The binder covers a largely helical surface on a baseplate assembly protein from Campylobacterales, along with a neighbouring strand and nearby loop residues. The binder is a nanobody, numbered sequentially rather than by an antibody scheme. All structures and changes in binding are computed, not measured.

Target sequence, possibly a single domain: MKQQLNTQEAISRILITPLLSRVNMPEYGSLLFELIDKPINDEWILDATRYTYEAIEKNEPRVSIKKVSISTGESVSINITYLENGVTQTFNIGFQEVTNAAA

Starting nanobody: QVQLQESGGGLVQPGGSLRLSCAASGSVSNIYIMGWYRQAPGKQRELVAAINIRGRTVYADSVKGRFTISRDNAKNTVYLQMNSLKPEDTAVYYCTAIESSNLDAYWGQGTQVTVSS

Computed backbone of the complex, before any changes:
């Protein structure tokens, strides 16, 4: 039985949940937690965008991802543009939320 | 909008070589990072190699010394020279790019590389 969070809550939960951390859902979550405490360089940016895209695509059937981008200013955030029911929407999540959930 | 087109994949015997190419087209001004991921059946995608606009490179440990990434900034094209190929290198290889202005990520459709005797 699937749990019905609203779409943005569901995306947030997927991204902050470490992959393999749920006993009955081995494919649920993301690898974003592996990026905690790593230097934010070109490899980090590539991995963050890929981990985000793959986690959502595997676990959130209501959306079709159109774009993922990383903001690296004073704080790091992940920006997701997606299509749901023919409507394009944007969601932003700070990487600190991934860090907080892993603590 | 940026589109990525891979080429150069195919079937090769162990110990052989292939050269992958990926050209970016569309509304392309500057591409900060270009690179390659691969995905074998039943495995997660892994970064193979990447190169930024200034020529700095990163490689997966499993391919260091065998693969060389390079780019032609004028053509927005990245190349992956793959030598001493092993069956473990069998995968779909995806070109990836990060655009400079807003760090938008793009992926190609992938090209199959098969290393088999």
């Amino acid at each position: 039985m699937k749990q019905q969070l609203n779409t943005q809550e569901a995306i947030s939960r997927i991204l902050i949940t470490p992959l393999l951390s749920r006993v009955n859902m081995p494919e649920y979550g993301s690898l974003l937690f592996e990026l905690i405490d790593k230097p934010i360089n070109d490899e980090w940016i590539l991995d963050a965008t890929r981990y985000t895209y793959e986690a959502i695509e595997k676990n959130e059937p209501r959306v079709s991802i159109k774009k993922v981008s990383i903001s690296t200013g004073e704080s790091v955030s992940i920006n997701i543009t997606y299509l749901e029911n023919g409507v394009t929407q944007t969601f932003n999540i700070g990487f600190q939320e991934v860090t907080n959930a892993a603590a | 909008q940026v589109q990525l087109q891979e080429s150069g994949g195919g079937l090769v015997q162990p110990g052989g070589s292939l050269r992958l190419s990926c050209a970016a087209s569309g509304s392309v001004s500057n591409i900060y990072i270009m690179g390659w991921y691969r995905q074998a059946p039943g495995k997660q995608r892994e970064l193979v190699a990447a190169i930024n606009i200034r020529g700095r490179t990163v490689y997966a440990d499993s391919v260091k010394g065998r693969f060389t990434i390079s780019r032609d900034n004028a053509k927005n094209t990245v190349y992956l020279q793959m030598n001493s190929l092993k069956p473990e290198d069998t995968a779909v290889y995806y070109c990836t790019a990060i655009e400079s202005s807003n760090l938008d990520a793009y992926w190609g459709q992938g090209t199959q590389v098969t290393v088999s005797s």

At the outset, binder Y32 and N52 hydrogen-bond to target D42, while binder I33, Y37 and I98 surround target L46. Framework residues R45 and W107 of the binder flank target R50, and CDR3 runs beside the target strand at K67 and V68. Every mutation is in the binder, and each candidate is compared with the working design, the best so far.

The first candidate combines I33V, T96V, L103A and A105S, and its predicted affinity is lower. Originally, I33 rests against target D42 and L46, and A105 touches target T49 and forms a backbone hydrogen bond with V68. Binder T96 and L103 only graze the target. Shorter side chains at 33 and 103 may leave gaps, but the variant cannot be placed reliably, and the starting design is kept.

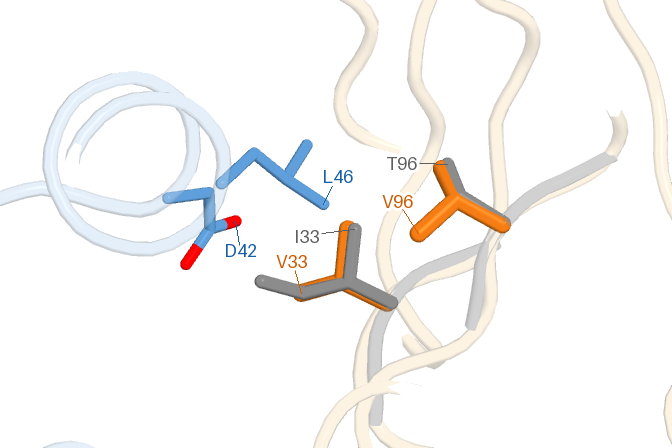
I33V and T96V, overlaid on the earlier pose near target D42 and L46, with old side chains gray, new ones orange and target residues blue. Here and below, any dashes link polar atoms that lie close in one sampled model; only those that persist from model to model count as bonds in the text.

R54N, in CDR2, is predicted to be beneficial. Neither the arginine nor the smaller, neutral asparagine touches the target consistently, so the contacts do not explain the gain. N54 enters the working design.

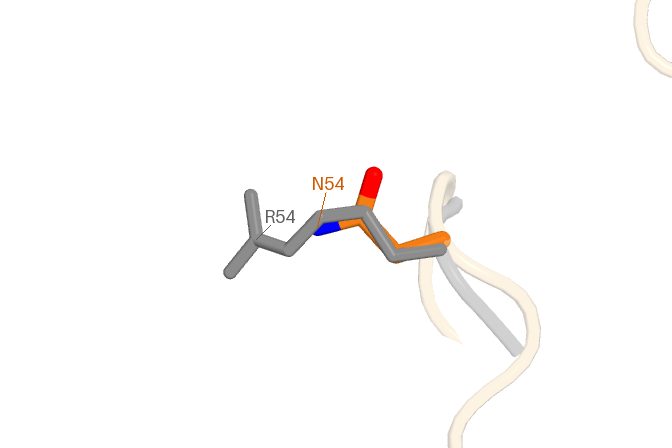
R54N, with no target residue close enough to be drawn.

With T57I, V58K and E99T, predicted affinity increases. Positions 57 and 99 have no persistent partner before or after, whereas K58 brushes target E43, which valine did not. Adding a positive charge and removing a negative one may suit this acidic end of the helix, although the effects cannot be separated. All three are carried forward.

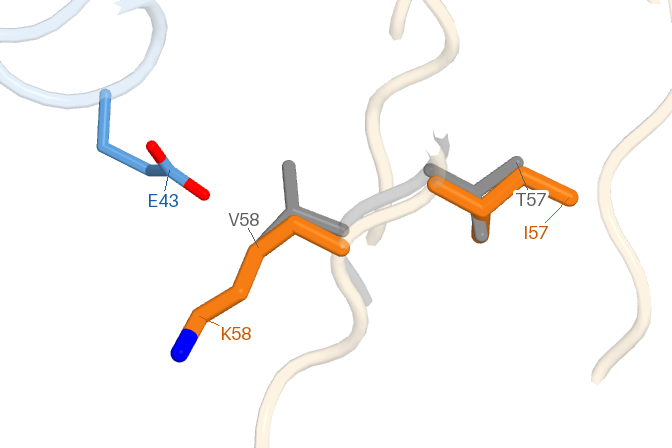
V58K and T57I, shown with target E43.

L103Y and D104E together improve predicted binding. In the working design, L103 now contacts target I70 and shares a backbone hydrogen bond with it. The larger tyrosine keeps both interactions and also reaches target I45 and T72. E104 retains the salt bridge to target K67 and lies against S69, where aspartate made a hydrogen bond. Binder N102 also gains a backbone hydrogen bond to target I70, suggesting closer pairing of CDR3 with the strand edge. Both mutations are adopted.

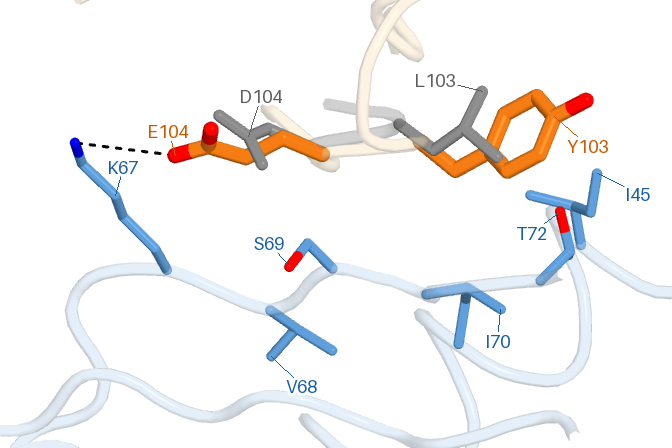
L103Y and D104E among target I45, K67, V68, S69, I70 and T72.

For A50I, N52H, I98A and E104Y, predicted affinity is much lower. Alanine removes most of the side chain with which I98 covers target I45 and L46, and tyrosine cannot replace the charge that E104 offers target K67. Histidine alters the group bonded to target D42, while isoleucine adds bulk where A50 just meets target L46. Any of these could contribute. No dependable complex emerges, and the candidate is dropped.

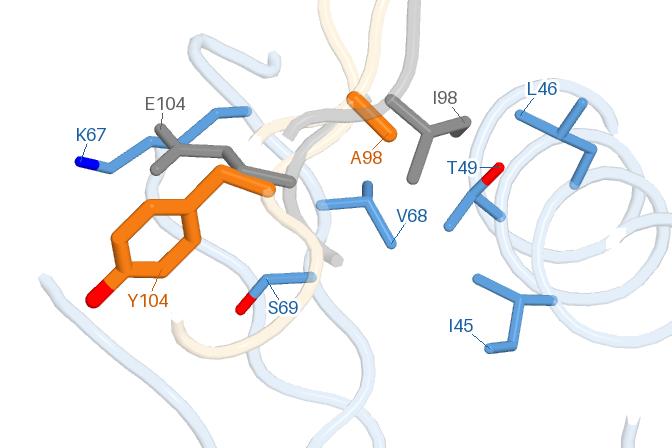
E104Y and I98A, with target I45, L46, T49, K67, V68 and S69.

The combination I33L, T96D and I98T is predicted to be strongly deleterious. All three original residues border target L46, T96 only marginally. A carboxylate and a hydroxyl beside this leucine would plausibly be costly to bury, but the binding mode is too uncertain to check. None is retained.

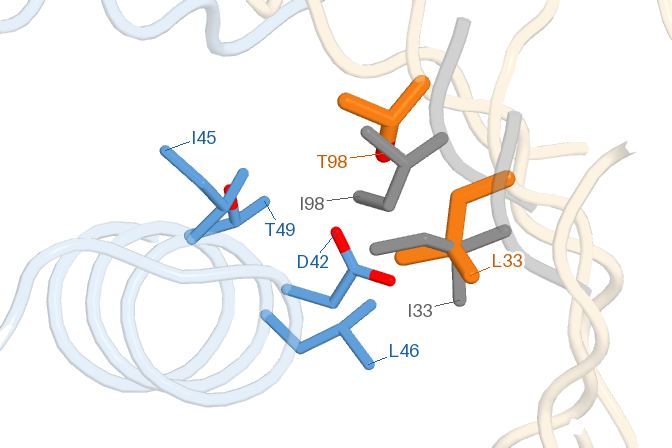
I33L and I98T, with target D42, I45, L46 and T49.

Predicted binding is greatly reduced by N52S, T96V, I98V and Y103S. Three of these shorten side chains that engage the target: N52 at D42, I98 at I45 and L46, and Y103 at I45, I70 and T72. Valine at 96 removes a hydroxyl near target L46. Lost reach and nonpolar cover are possible causes, though the variant has no well-defined position. The working design stands.

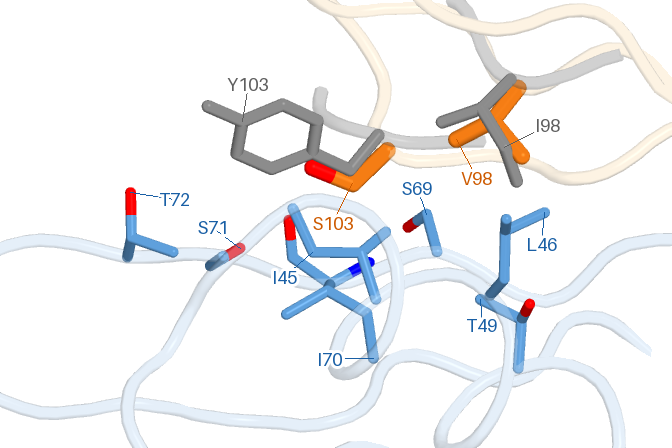
Y103S and I98V, overlaid on the earlier pose near target I45, L46, T49 and S69 to T72.

N52Q alone sharply decreases predicted affinity. Asparagine hydrogen-bonds to target D42, and glutamine carries the same amide one carbon further out, yet it yields no reliable complex. The site therefore seems to depend on geometry as well as hydrogen-bonding ability. N52 stays.

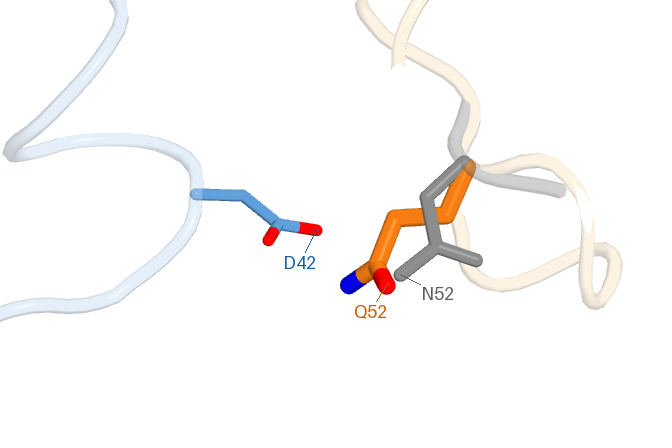
N52Q, overlaid on the earlier pose beside target D42.

Introducing I33L, N102P and Y106G gives much lower predicted affinity. Leucine shifts the branch point of the side chain facing target D42 and L46. Proline lacks an amide hydrogen and restricts the backbone where N102 bonds to target I70. Y106 has no regular target partner, but glycine could loosen the loop. With the complex unresolved, these remain conjectures, and the set is discarded.

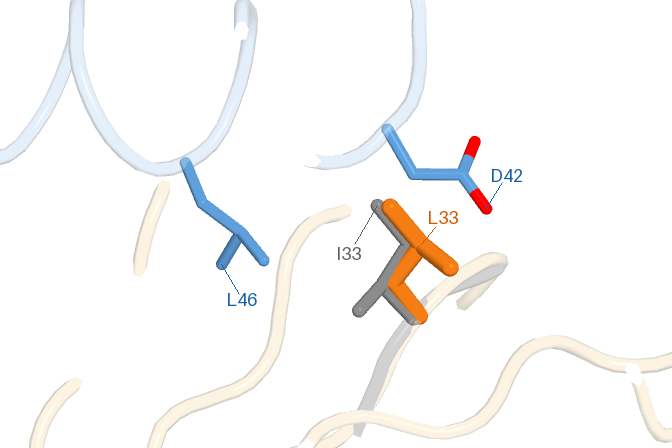
I33L, overlaid on the earlier pose beside target D42 and L46.

The pair Y103I and E104Y is predicted to be highly deleterious. It removes the ring spanning target I45, I70 and T72, together with the charge paired to target K67. Both changes could disturb CDR3 along the strand, although no trustworthy placement is available to tell. Neither is kept.

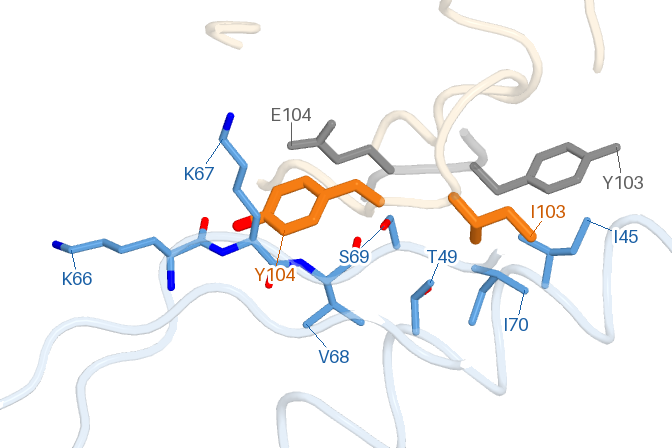
Y103I and E104Y, overlaid on the earlier pose near target I45, T49 and K66 to I70.

Predicted affinity falls steeply with I33L, N52G and Y103D. Glycine deletes the amide that bonds to target D42, and leucine reshapes the contact with D42 and L46. Aspartate brings charge to a site bordered by target I45 and I70, a likely mismatch. The variant's orientation is unclear, and it is set aside.

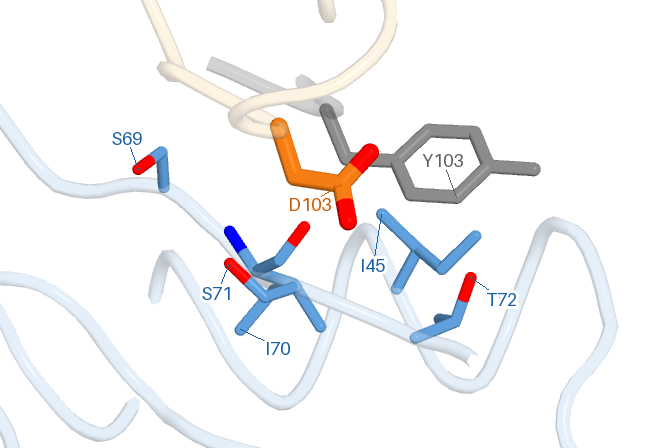
Y103D, overlaid on the earlier pose near target I45 and S69 to T72.

The single mutation I98M greatly reduces predicted binding. Isoleucine sits against target I45 and L46, whereas the methionine variant finds no convincing fit. Both are hydrophobic, so the compact, branched shape of isoleucine probably matters. I98 is retained.

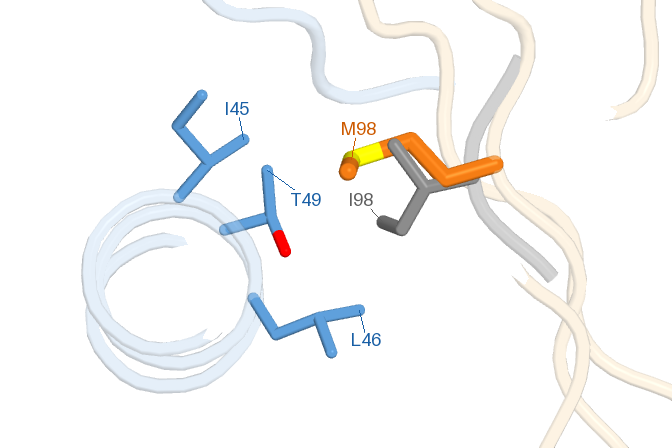
I98M, with target I45, L46 and T49.

A candidate bearing N52Q, K58F, N102T and Y103D has far lower predicted affinity. Phenylalanine removes the salt bridge that K58 forms with target E43 in the working design. Threonine alters a residue whose backbone bonds to target I70, and aspartate replaces the ring beside I45 and I70. No secure complex is found, but N52Q had that effect alone, so little can be inferred about the others. Nothing is carried forward.

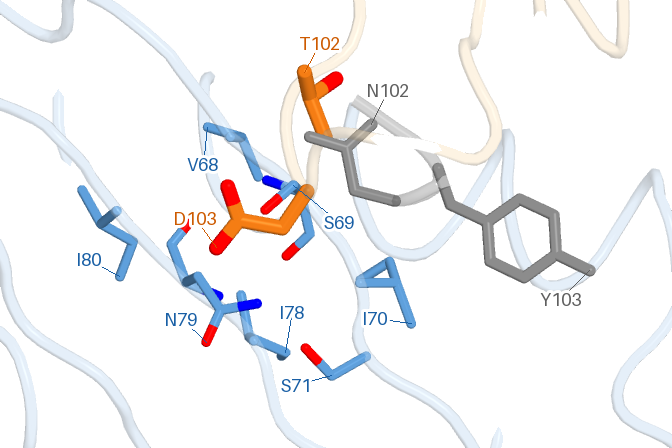
Y103D and N102T, overlaid on the earlier pose near target V68 to S71 and I78 to I80.

T96W, Y103R, E104Y and Y106P are jointly predicted to be strongly deleterious. Tryptophan may crowd target L46, which T96 only skims. Arginine puts charge near target I45 and I70, tyrosine forfeits the salt bridge to target K67, and proline constrains a position that does not itself engage the target. The new contacts cannot be determined, and the working design is unchanged.

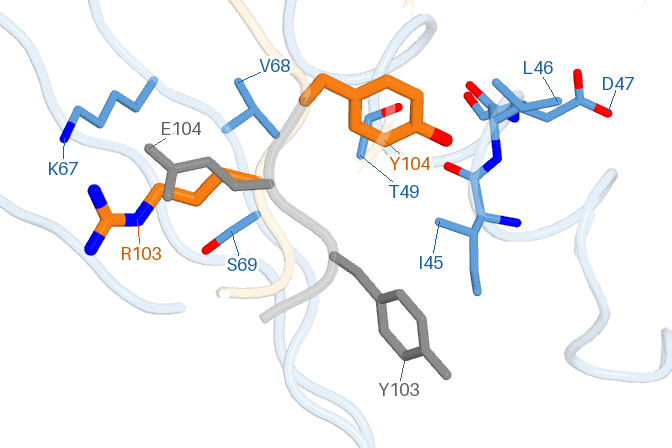
E104Y and Y103R, overlaid on the earlier pose near target I45 to D47, T49 and K67 to S69.

With K58Y, S100Q, S101T and Y103L, predicted affinity is higher. Y58 lies against target E43 in place of the lysine salt bridge, and binder R56 now pairs with that glutamate. Binder N52 and T96 gain close contacts with target D42 and L46, respectively. Positions 100 and 101 still have no lasting partner. L103 keeps the contact and backbone bond with target I70 but gives up I45 and T72. The bond from binder N102 to target I70 and the salt bridge from binder E104 to target K67 are also lost. A closer fit on the helix may outweigh these losses, and all four mutations are adopted.

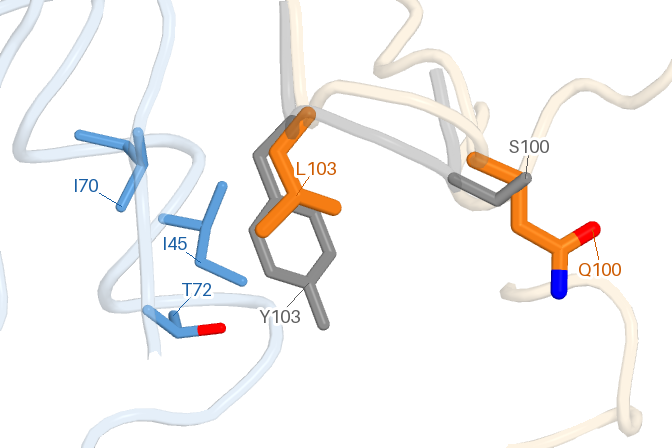
Y103L and S100Q, with target I45, I70 and T72.

On its own, L103M causes a large decrease in predicted affinity. Methionine touches target I45 but loses leucine's contact and backbone bond with I70. The nanobody shifts, and its W107 loses contact with target T49 and R50. Since both leucine and tyrosine engage I70, that anchor may help hold the whole binder in place. L103 stays.

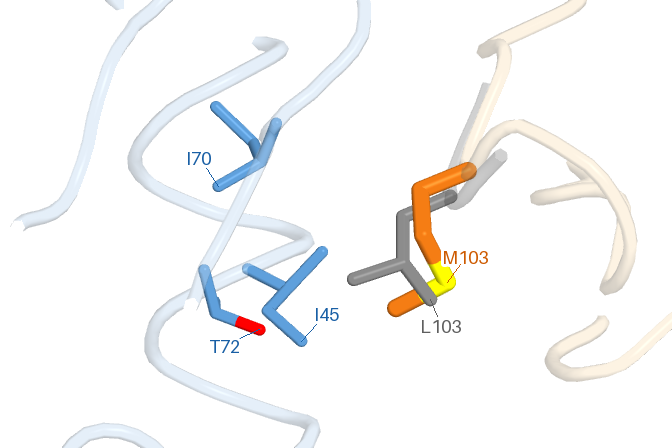
L103M, with target I45, I70 and T72.

Predicted binding is much reduced with I33R and Y58K. Arginine might complement target D42, but it also places a long, charged side chain where I33 covers target L46. Lysine replaces the ring against target E43 but was accommodated in earlier working designs, making I33R the likelier, though unproven, cause. The variant cannot be positioned with any certainty and is not adopted.

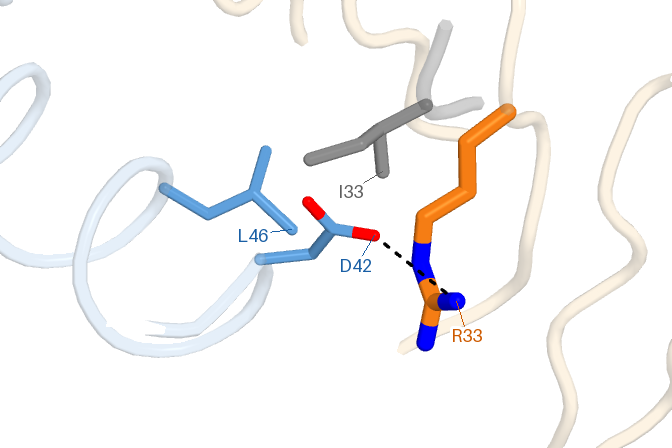
I33R, with target D42 and L46.

The best design overall carries R54N, T57I, V58Y, E99T, S100Q, S101T and D104E, with position 103 back at leucine. Its predicted affinity is far higher than that of the starting nanobody, and its interface is modelled with confidence.

Final nanobody: QVQLQESGGGLVQPGGSLRLSCAASGSVSNIYIMGWYRQAPGKQRELVAAININGRIYYADSVKGRFTISRDNAKNTVYLQMNSLKPEDTAVYYCTAITQTNLEAYWGQGTQVTVSS

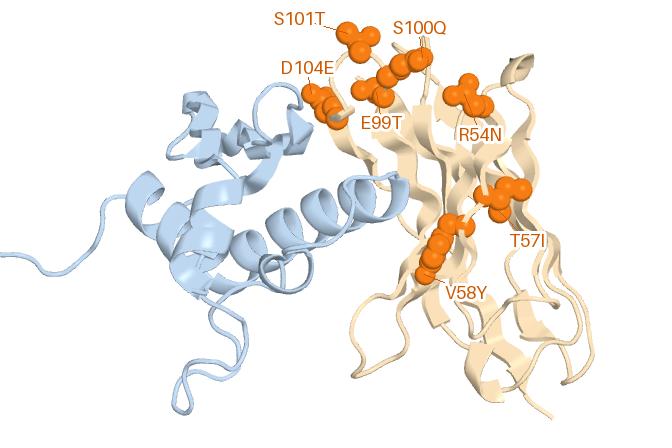
The final complex, with the target pale blue, the binder pale orange and side chains that differ from the start as orange spheres.

The predictions favor a binder that encloses target I45 and L46 with closely fitting, mostly nonpolar side chains, supplied by I33, Y37, L47, T96 and I98. At target D42 and E43, they favor hydrogen bonds from binder Y32 and N52, positive charge from R56, and tyrosine or lysine at 58. Along the target strand, binder residues 103 and 105 form backbone bonds to I70 and V68. Leucine or tyrosine suits 103, and 104 is acidic in every working design, although its salt bridge appears dispensable. The binder's framework completes the interface, with W107 against target T49, R50 and Y53, and R45 paired with target E54. The clearest mutations to avoid are N52Q, I98M and L103M, each chemically conservative yet predicted to be very damaging alone. Replacing I33, putting charge at 96 or 103, and introducing E104Y or CDR3 prolines also look unfavorable, though only on the evidence of combined mutations.